The target was a cytoplasmic protein, or possibly one domain of it, from the Bacillus cereus group. The binder was a 93-residue minibinder. All structures were modeled rather than measured, so every effect on binding described here is a prediction.

Target sequence: MKLTAKGSFEEVNEIMGMVGENKILKPKNVILEPSEDGDAFTLEITFQGEEAENNDNLSDNSIRYAIKCYEDGEFKGYYMQFNTKGIDVVPMRELAVIEDKAIAEERIKTLTEIHKIRPNHTHHFEIEEF

Starting binder sequence: MSEEIVLIALQEIIEFLRNEHKKGDKAEKKRVAKFLAKLLTVRINILQGMDLKEAVRKIKKVLAEAIDFYKDKNGDVVDFLKDKINFLSKFDQ

The site comprised a helical stretch of the target from F9 to E21, strand residues including V30, L32, P34 and F41, and the loops around P27 and G38. The binder's second helix lay across this surface, while its first helix reached the target's F9, E10 and G38. Each variant was made from the best design so far, called the working design, and compared with it. All replacements were in the binder.

## Variant 1: R18Y and T41K

With R18Y and T41K, predicted binding to the target diminished. Tyrosine still lay against the target's F9 and E10 but could not reproduce arginine's salt bridge to E10. Lysine brought a charge beside the target's hydrophobic L32, which threonine had only grazed. Either change could have been costly, and neither was kept.

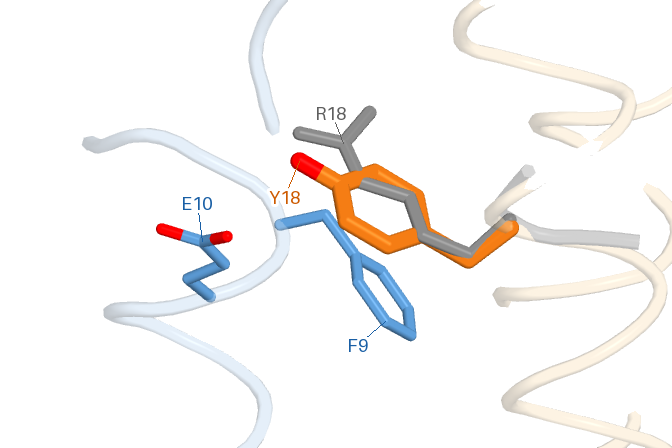
R18Y near target F9 and E10, with the old side chain gray, the new one orange and target residues blue. Dashes in these pictures mark polar contacts in a single prediction; the description keeps to bonds found in a majority of the models.

## Variant 2: M1S

The M1S variant was predicted to bind more strongly than the working design. Neither methionine nor serine at the binder's N-terminus made lasting contact with the target, so the interface offered no explanation. M1S was carried forward.

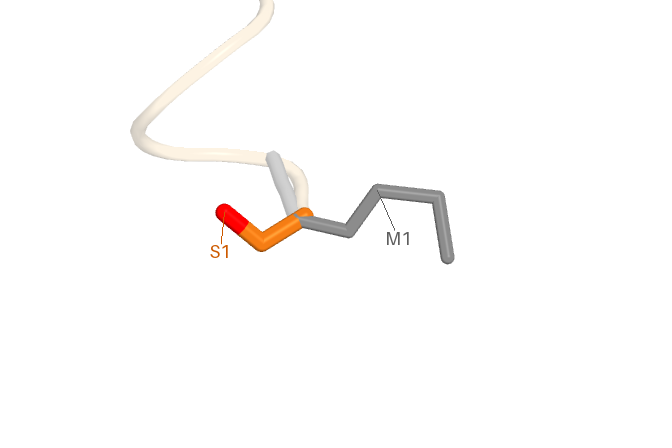
M1S, with no target residue close enough to be drawn.

## Variant 3: R18H and A37I

Together, R18H and A37I were expected to weaken the complex greatly. The model found no reliable placement for the binder, so the new contacts were unknown. Arginine had paired with the target's E10, and alanine had rested on its L32. A branched isoleucine may have been too bulky there, though the pair left the cause open. Both were discarded.

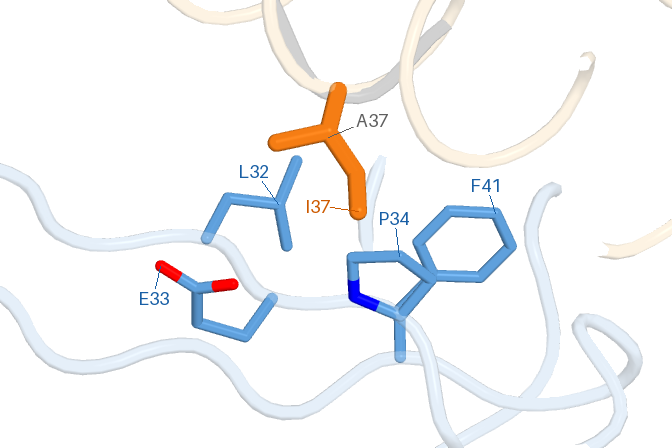
A37I near target L32, E33, P34 and F41, with the variant laid onto the earlier design's pose.

## Variant 4: Q11E and I44L

The Q11E, I44L variant engaged the target more strongly in the model. Position 11, in the first helix, had no stable target contact before or after. Leucine 44, in the second, retained the target's M16, V19 and V30 and exchanged G20 for P27. The binder's R43 also gained hydrogen bonds to the target's N13. Leucine's different branching may have seated the helix better, although its effect was not isolated. Both replacements joined the working design.

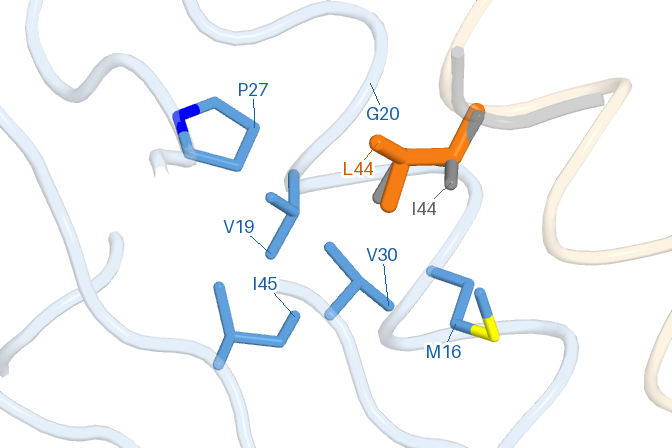
I44L among target M16, V19, G20, P27, V30 and I45.

## Variant 5: R18Y and Q48K

For R18Y with Q48K, the predicted verdict was a roughly equivalent binder. This time tyrosine formed a hydrogen bond to the target's E10 in place of the salt bridge. Lysine preserved glutamine's hydrogen bonds to the target backbone at V19, G20 and N22 and added L25, while the binder's L44 lost touch with P27. Both side chains can donate to backbone carbonyls, which may explain the tolerance. Neither replacement was adopted.

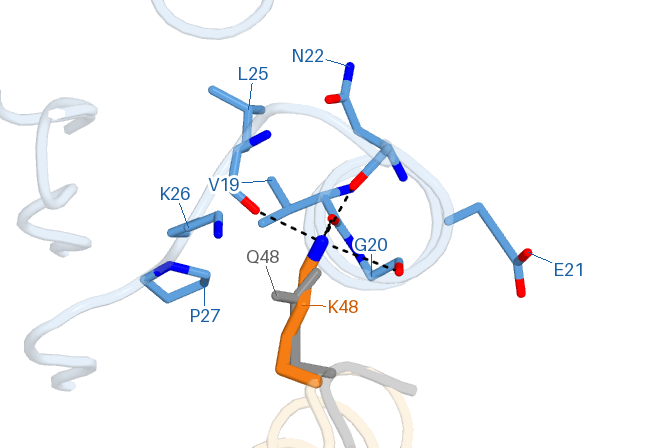
Q48K beside target V19, G20, N22, L25 and P27.

## Variant 6: I14L and L44V

Against the working design, I14L with L44V was predicted to lose heavily on binding. Position 14 still met the target's F9. The shorter valine, however, held only M16, giving up V19, P27 and V30, and the binder's Q48 lost its hydrogen bond to N22. An underfilled hydrophobic patch was the likelier cause, apparently not offset by a new contact between binder L36 and target F41. The pair was dropped.

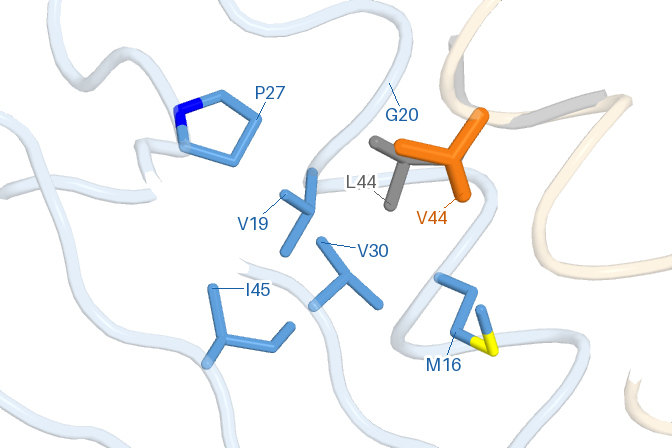
L44V near target M16, V19, P27 and V30.

## Variant 7: K30R and L47K

With K30R and L47K, computed binding was essentially preserved. Arginine hydrogen-bonded to the backbone of the target's E36 and leaned on D37, in a loop that lysine had only brushed. Position 47 kept its contact with G20 and gained a salt bridge to E21, while the binder's I14 left F9. Exposed polar interactions compete with water and may have added little. The working design stayed as it was.

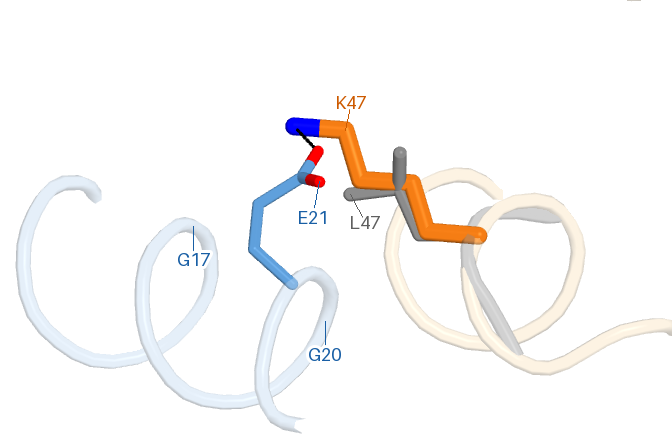
L47K beside target G17, G20 and E21.

## Variant 8: H21I

The H21I variant was predicted to bind far less strongly than the working design. Histidine, in the first helix, had hydrogen-bonded to the backbone of the target's G38. Isoleucine had no polar group to offer and scarcely reached that residue. As the only change, it suggested that this bond was an important anchor. H21 was retained.

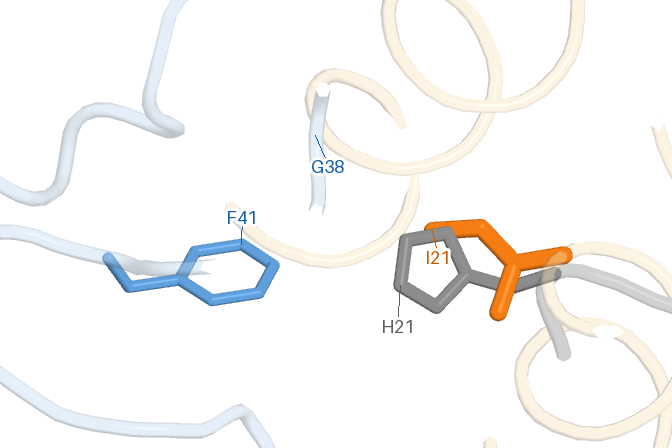
H21I near target G38 and F41.

## Variant 9: A33L and L44F

Combining A33L and L44F was expected to weaken the complex severely. Alanine had fitted against the target's P34, G38 and F41, and leucine extended to D39 and A40. Phenylalanine added G20 and I45 to the contacts of position 44, but the binder's Q48 lost its hydrogen bonds to V19 and N22. The extra bulk may have displaced the helix despite touching more of the target. Neither replacement was kept.

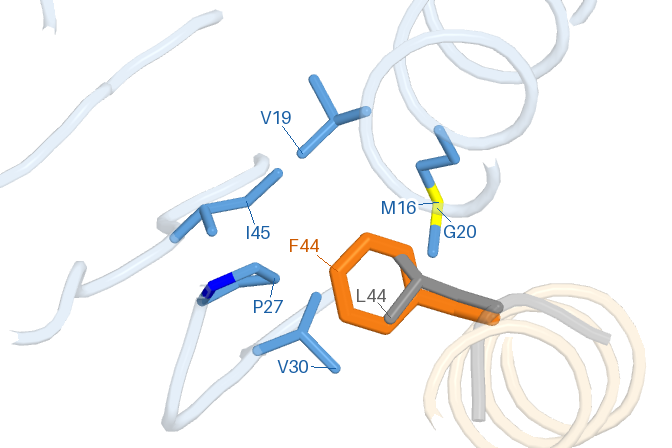
L44F among target M16, V19, G20, P27, V30 and I45.

## Variant 10: R43T

The R43T variant engaged the target less strongly in the model. From the second helix, arginine had hydrogen-bonded to the side chain and backbone of the target's N13. Threonine made no persistent contact, presumably because it was too short to span the gap. R43 was retained.

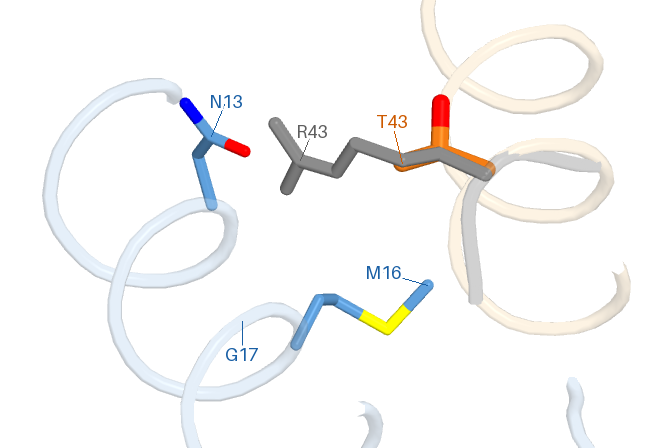
R43T near target N13, M16 and G17.

## Variant 11: R18Y and L40Y

For R18Y with L40Y, the predicted verdict was a badly impaired binder. Leucine 40 had sat among the target's F9, N13, M16 and L32. Tyrosine lost F9 and reached F41 instead, and the binder's L44 slipped off V30. Y18 hydrogen-bonded to E10, as in the tolerated variant 5, so suspicion fell on the large polar ring at position 40. Both were rejected.

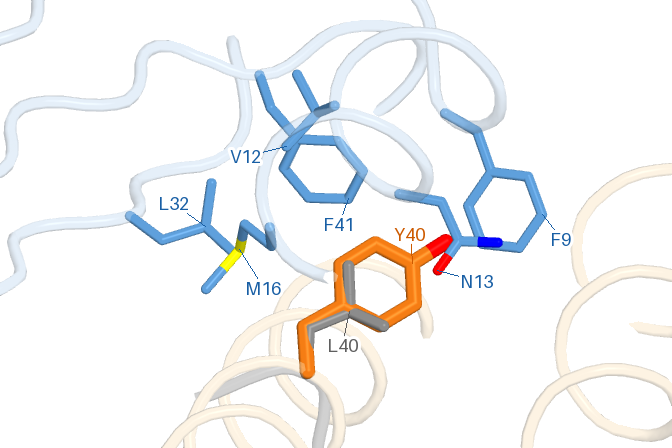
L40Y among target F9, N13, M16, L32 and F41.

## Variant 12: I5S and V78P

Against the working design, I5S with V78P was predicted to win on binding. Position 5 lay in the first helix and position 78 in a loop, and neither held any regular contact with the target before or after. The contacts therefore did not explain the gain. Both replacements were carried forward.

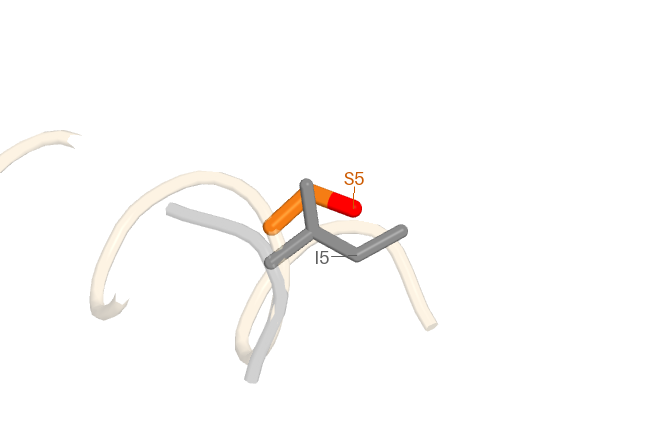
I5S, with no target residue near enough to be shown.

## Variant 13: A33S and L40E

With A33S and L40E, predicted binding fell sharply. Serine kept alanine's contacts. Glutamate likewise kept leucine's and hydrogen-bonded to the target's N13, while the binder's R43 lost its bond to that side chain. Burying a carboxylate among the target's F9, M16 and L32 probably carried a large desolvation cost, though serine may have contributed. The pair was set aside.

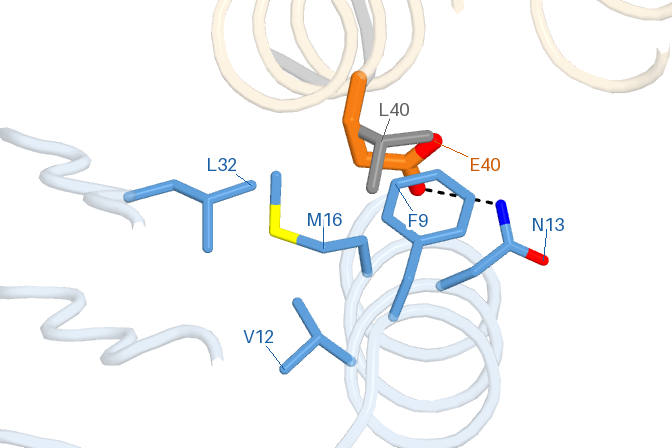
L40E among target F9, V12, N13, M16 and L32.

## Variant 14: A33V and A37M

The A33V, A37M variant was expected to bind much less strongly than the working design. Valine lost alanine's contact with the target's G38, and methionine reached beyond L32 to P34. The binder's H21 also lost its hydrogen bond to G38. Larger side chains on these neighboring helical turns may have pushed the binder away from that loop. Both alanines stayed.

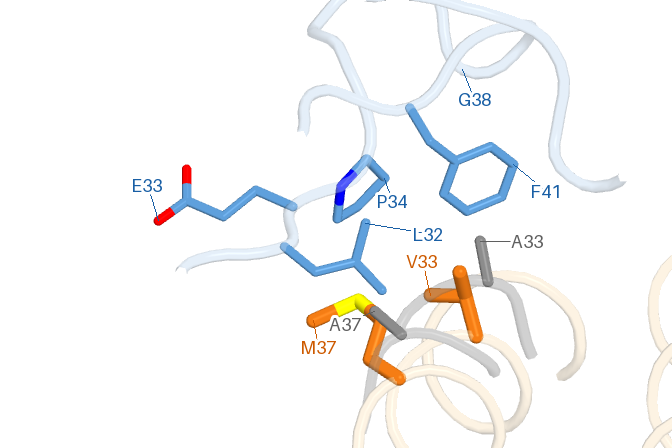
A33V and A37M near target L32, E33, P34, G38 and F41.

## Variant 15: K34G and Q48A

K34G with Q48A was expected to leave the strength of the complex about unchanged. Glycine all but lost lysine's contact with the target's P34. Alanine still touched P27 but gave up the backbone hydrogen bonds to V19, G20 and N22. Those bonds were apparently dispensable, unless new packing of binder A37 on target F41 and binder T41 on target V30 compensated. Neither replacement was adopted.

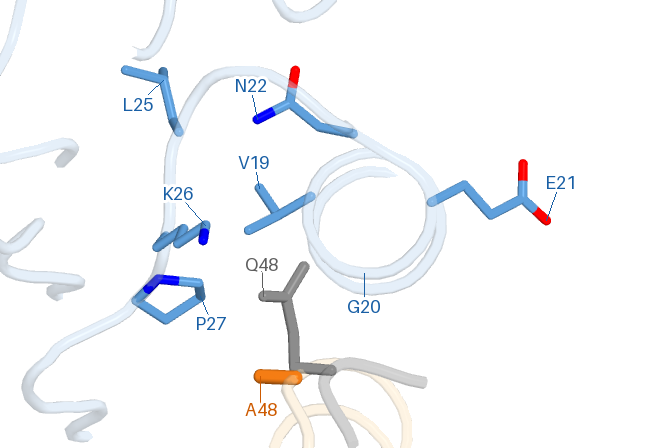
Q48A beside target V19, G20, N22 and P27.

## Variant 16: L40Q

The L40Q variant engaged the target far less strongly in the model. Glutamine lost the target's L32 and hydrogen-bonded to N13, while the binder's R43 lost its bonds to N13 altogether. This single replacement suggested that even an uncharged polar group of similar size suited the hydrophobic pocket poorly. L40 was retained.

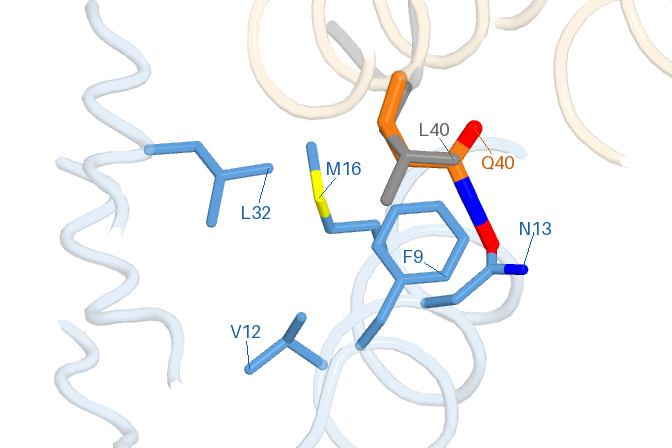
L40Q among target F9, V12, N13, M16 and L32.

## Variant 17: R18H and T41I

For R18H with T41I, the predicted verdict was a comparable binder. Histidine rested on the target's F9 and E10 without the salt bridge, and isoleucine settled against L32, which threonine had only skimmed. Tolerance of R18H here pointed toward A37I as the problem in variant 3, although the backgrounds differed. The working design was unchanged.

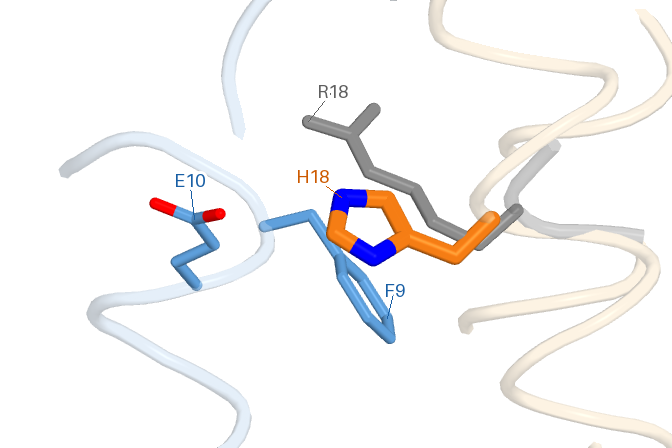
R18H near target F9 and E10.

## Variant 18: A33Y and T41E

Against the working design, A33Y with T41E was predicted to lose on binding by a wide margin. Tyrosine spread beyond alanine's contacts to the target's F9, D39 and A40, while the binder's L44 lost V30. Glutamate, like threonine, only skirted M16, V30 and L32. Crowding at position 33 was plausible, as was a penalty for charge beside that hydrophobic surface. Neither was kept.

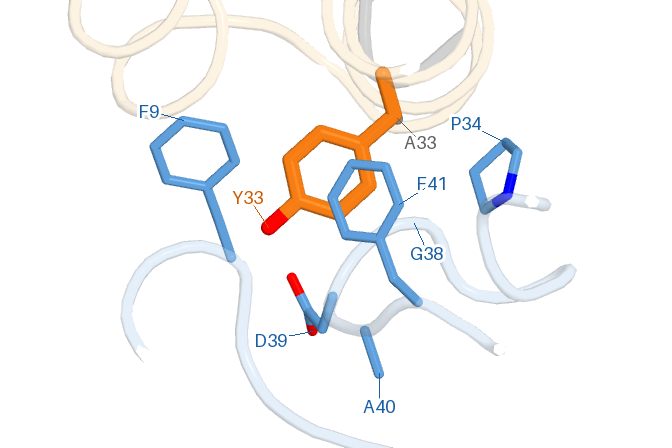
A33Y among target F9, P34, G38, D39, A40 and F41.

## Variant 19: K34R and L40Y

With K34R and L40Y, computed binding diminished greatly. Arginine stayed on the target's P34 and added a salt bridge to E33. Tyrosine again traded F9 for F41. The binder's I14 and R18 also left F9, which H21 now touched, and A33 left F41. As in variant 11, the ring probably disturbed the surrounding packing. The pair was discarded.

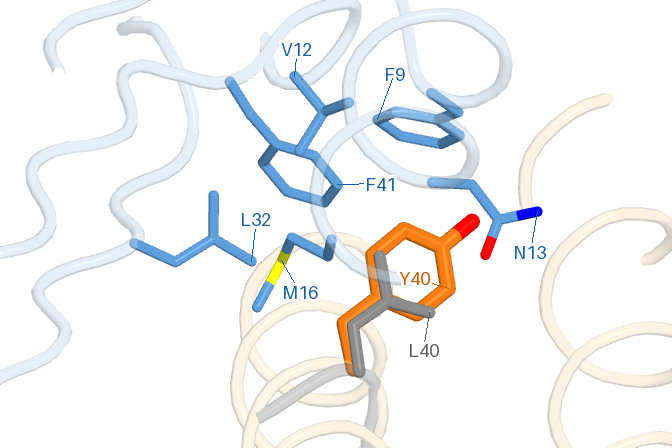
L40Y near target F9, V12, N13, M16, L32 and F41.

## The final design

The best design was variant 12, carrying M1S, I5S, Q11E, I44L and V78P. Its interface was modeled with confidence, and it was predicted to bind far better than the starting design, although L44 was the only new residue in steady contact with the target.

Final binder sequence: SSEESVLIALEEIIEFLRNEHKKGDKAEKKRVAKFLAKLLTVRLNILQGMDLKEAVRKIKKVLAEAIDFYKDKNGDVPDFLKDKINFLSKFDQ

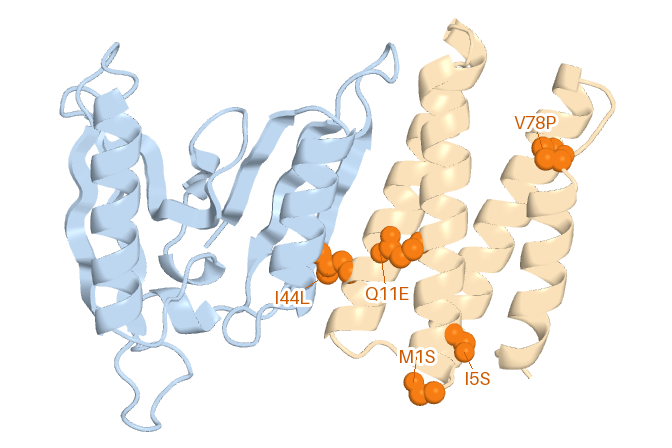
The final complex, with the target pale blue, the binder pale orange and the side chains that differ from the start as orange spheres.

## What the target wanted

The predictions favored a helix with medium-sized aliphatic side chains at its center: binder L40 among target F9, M16 and L32, and binder L44 against target M16, V19, P27 and V30. Polar, charged and aromatic residues at 40 were best avoided, as, less certainly, were valine and phenylalanine at 44. Alanine was favored at binder positions 33 and 37, close against target L32, P34, G38 and F41, though every alternative was tested alongside another replacement.

Around this core, the predictions favored a hydrogen-bonding histidine at binder position 21 for the target's G38 backbone and a long donor, arginine, at 43 for its N13. Binder I14, R18 and L36 covered target F9. Binder positions 18, 30, 34, 47 and 48 appeared more permissive, and 41 accepted isoleucine, whereas both variants with a charge there fared worse. Extra salt bridges at the rim brought no evident predicted gain. Overall, the models favored a close hydrophobic fit with the polar anchors intact over simply touching more of the target.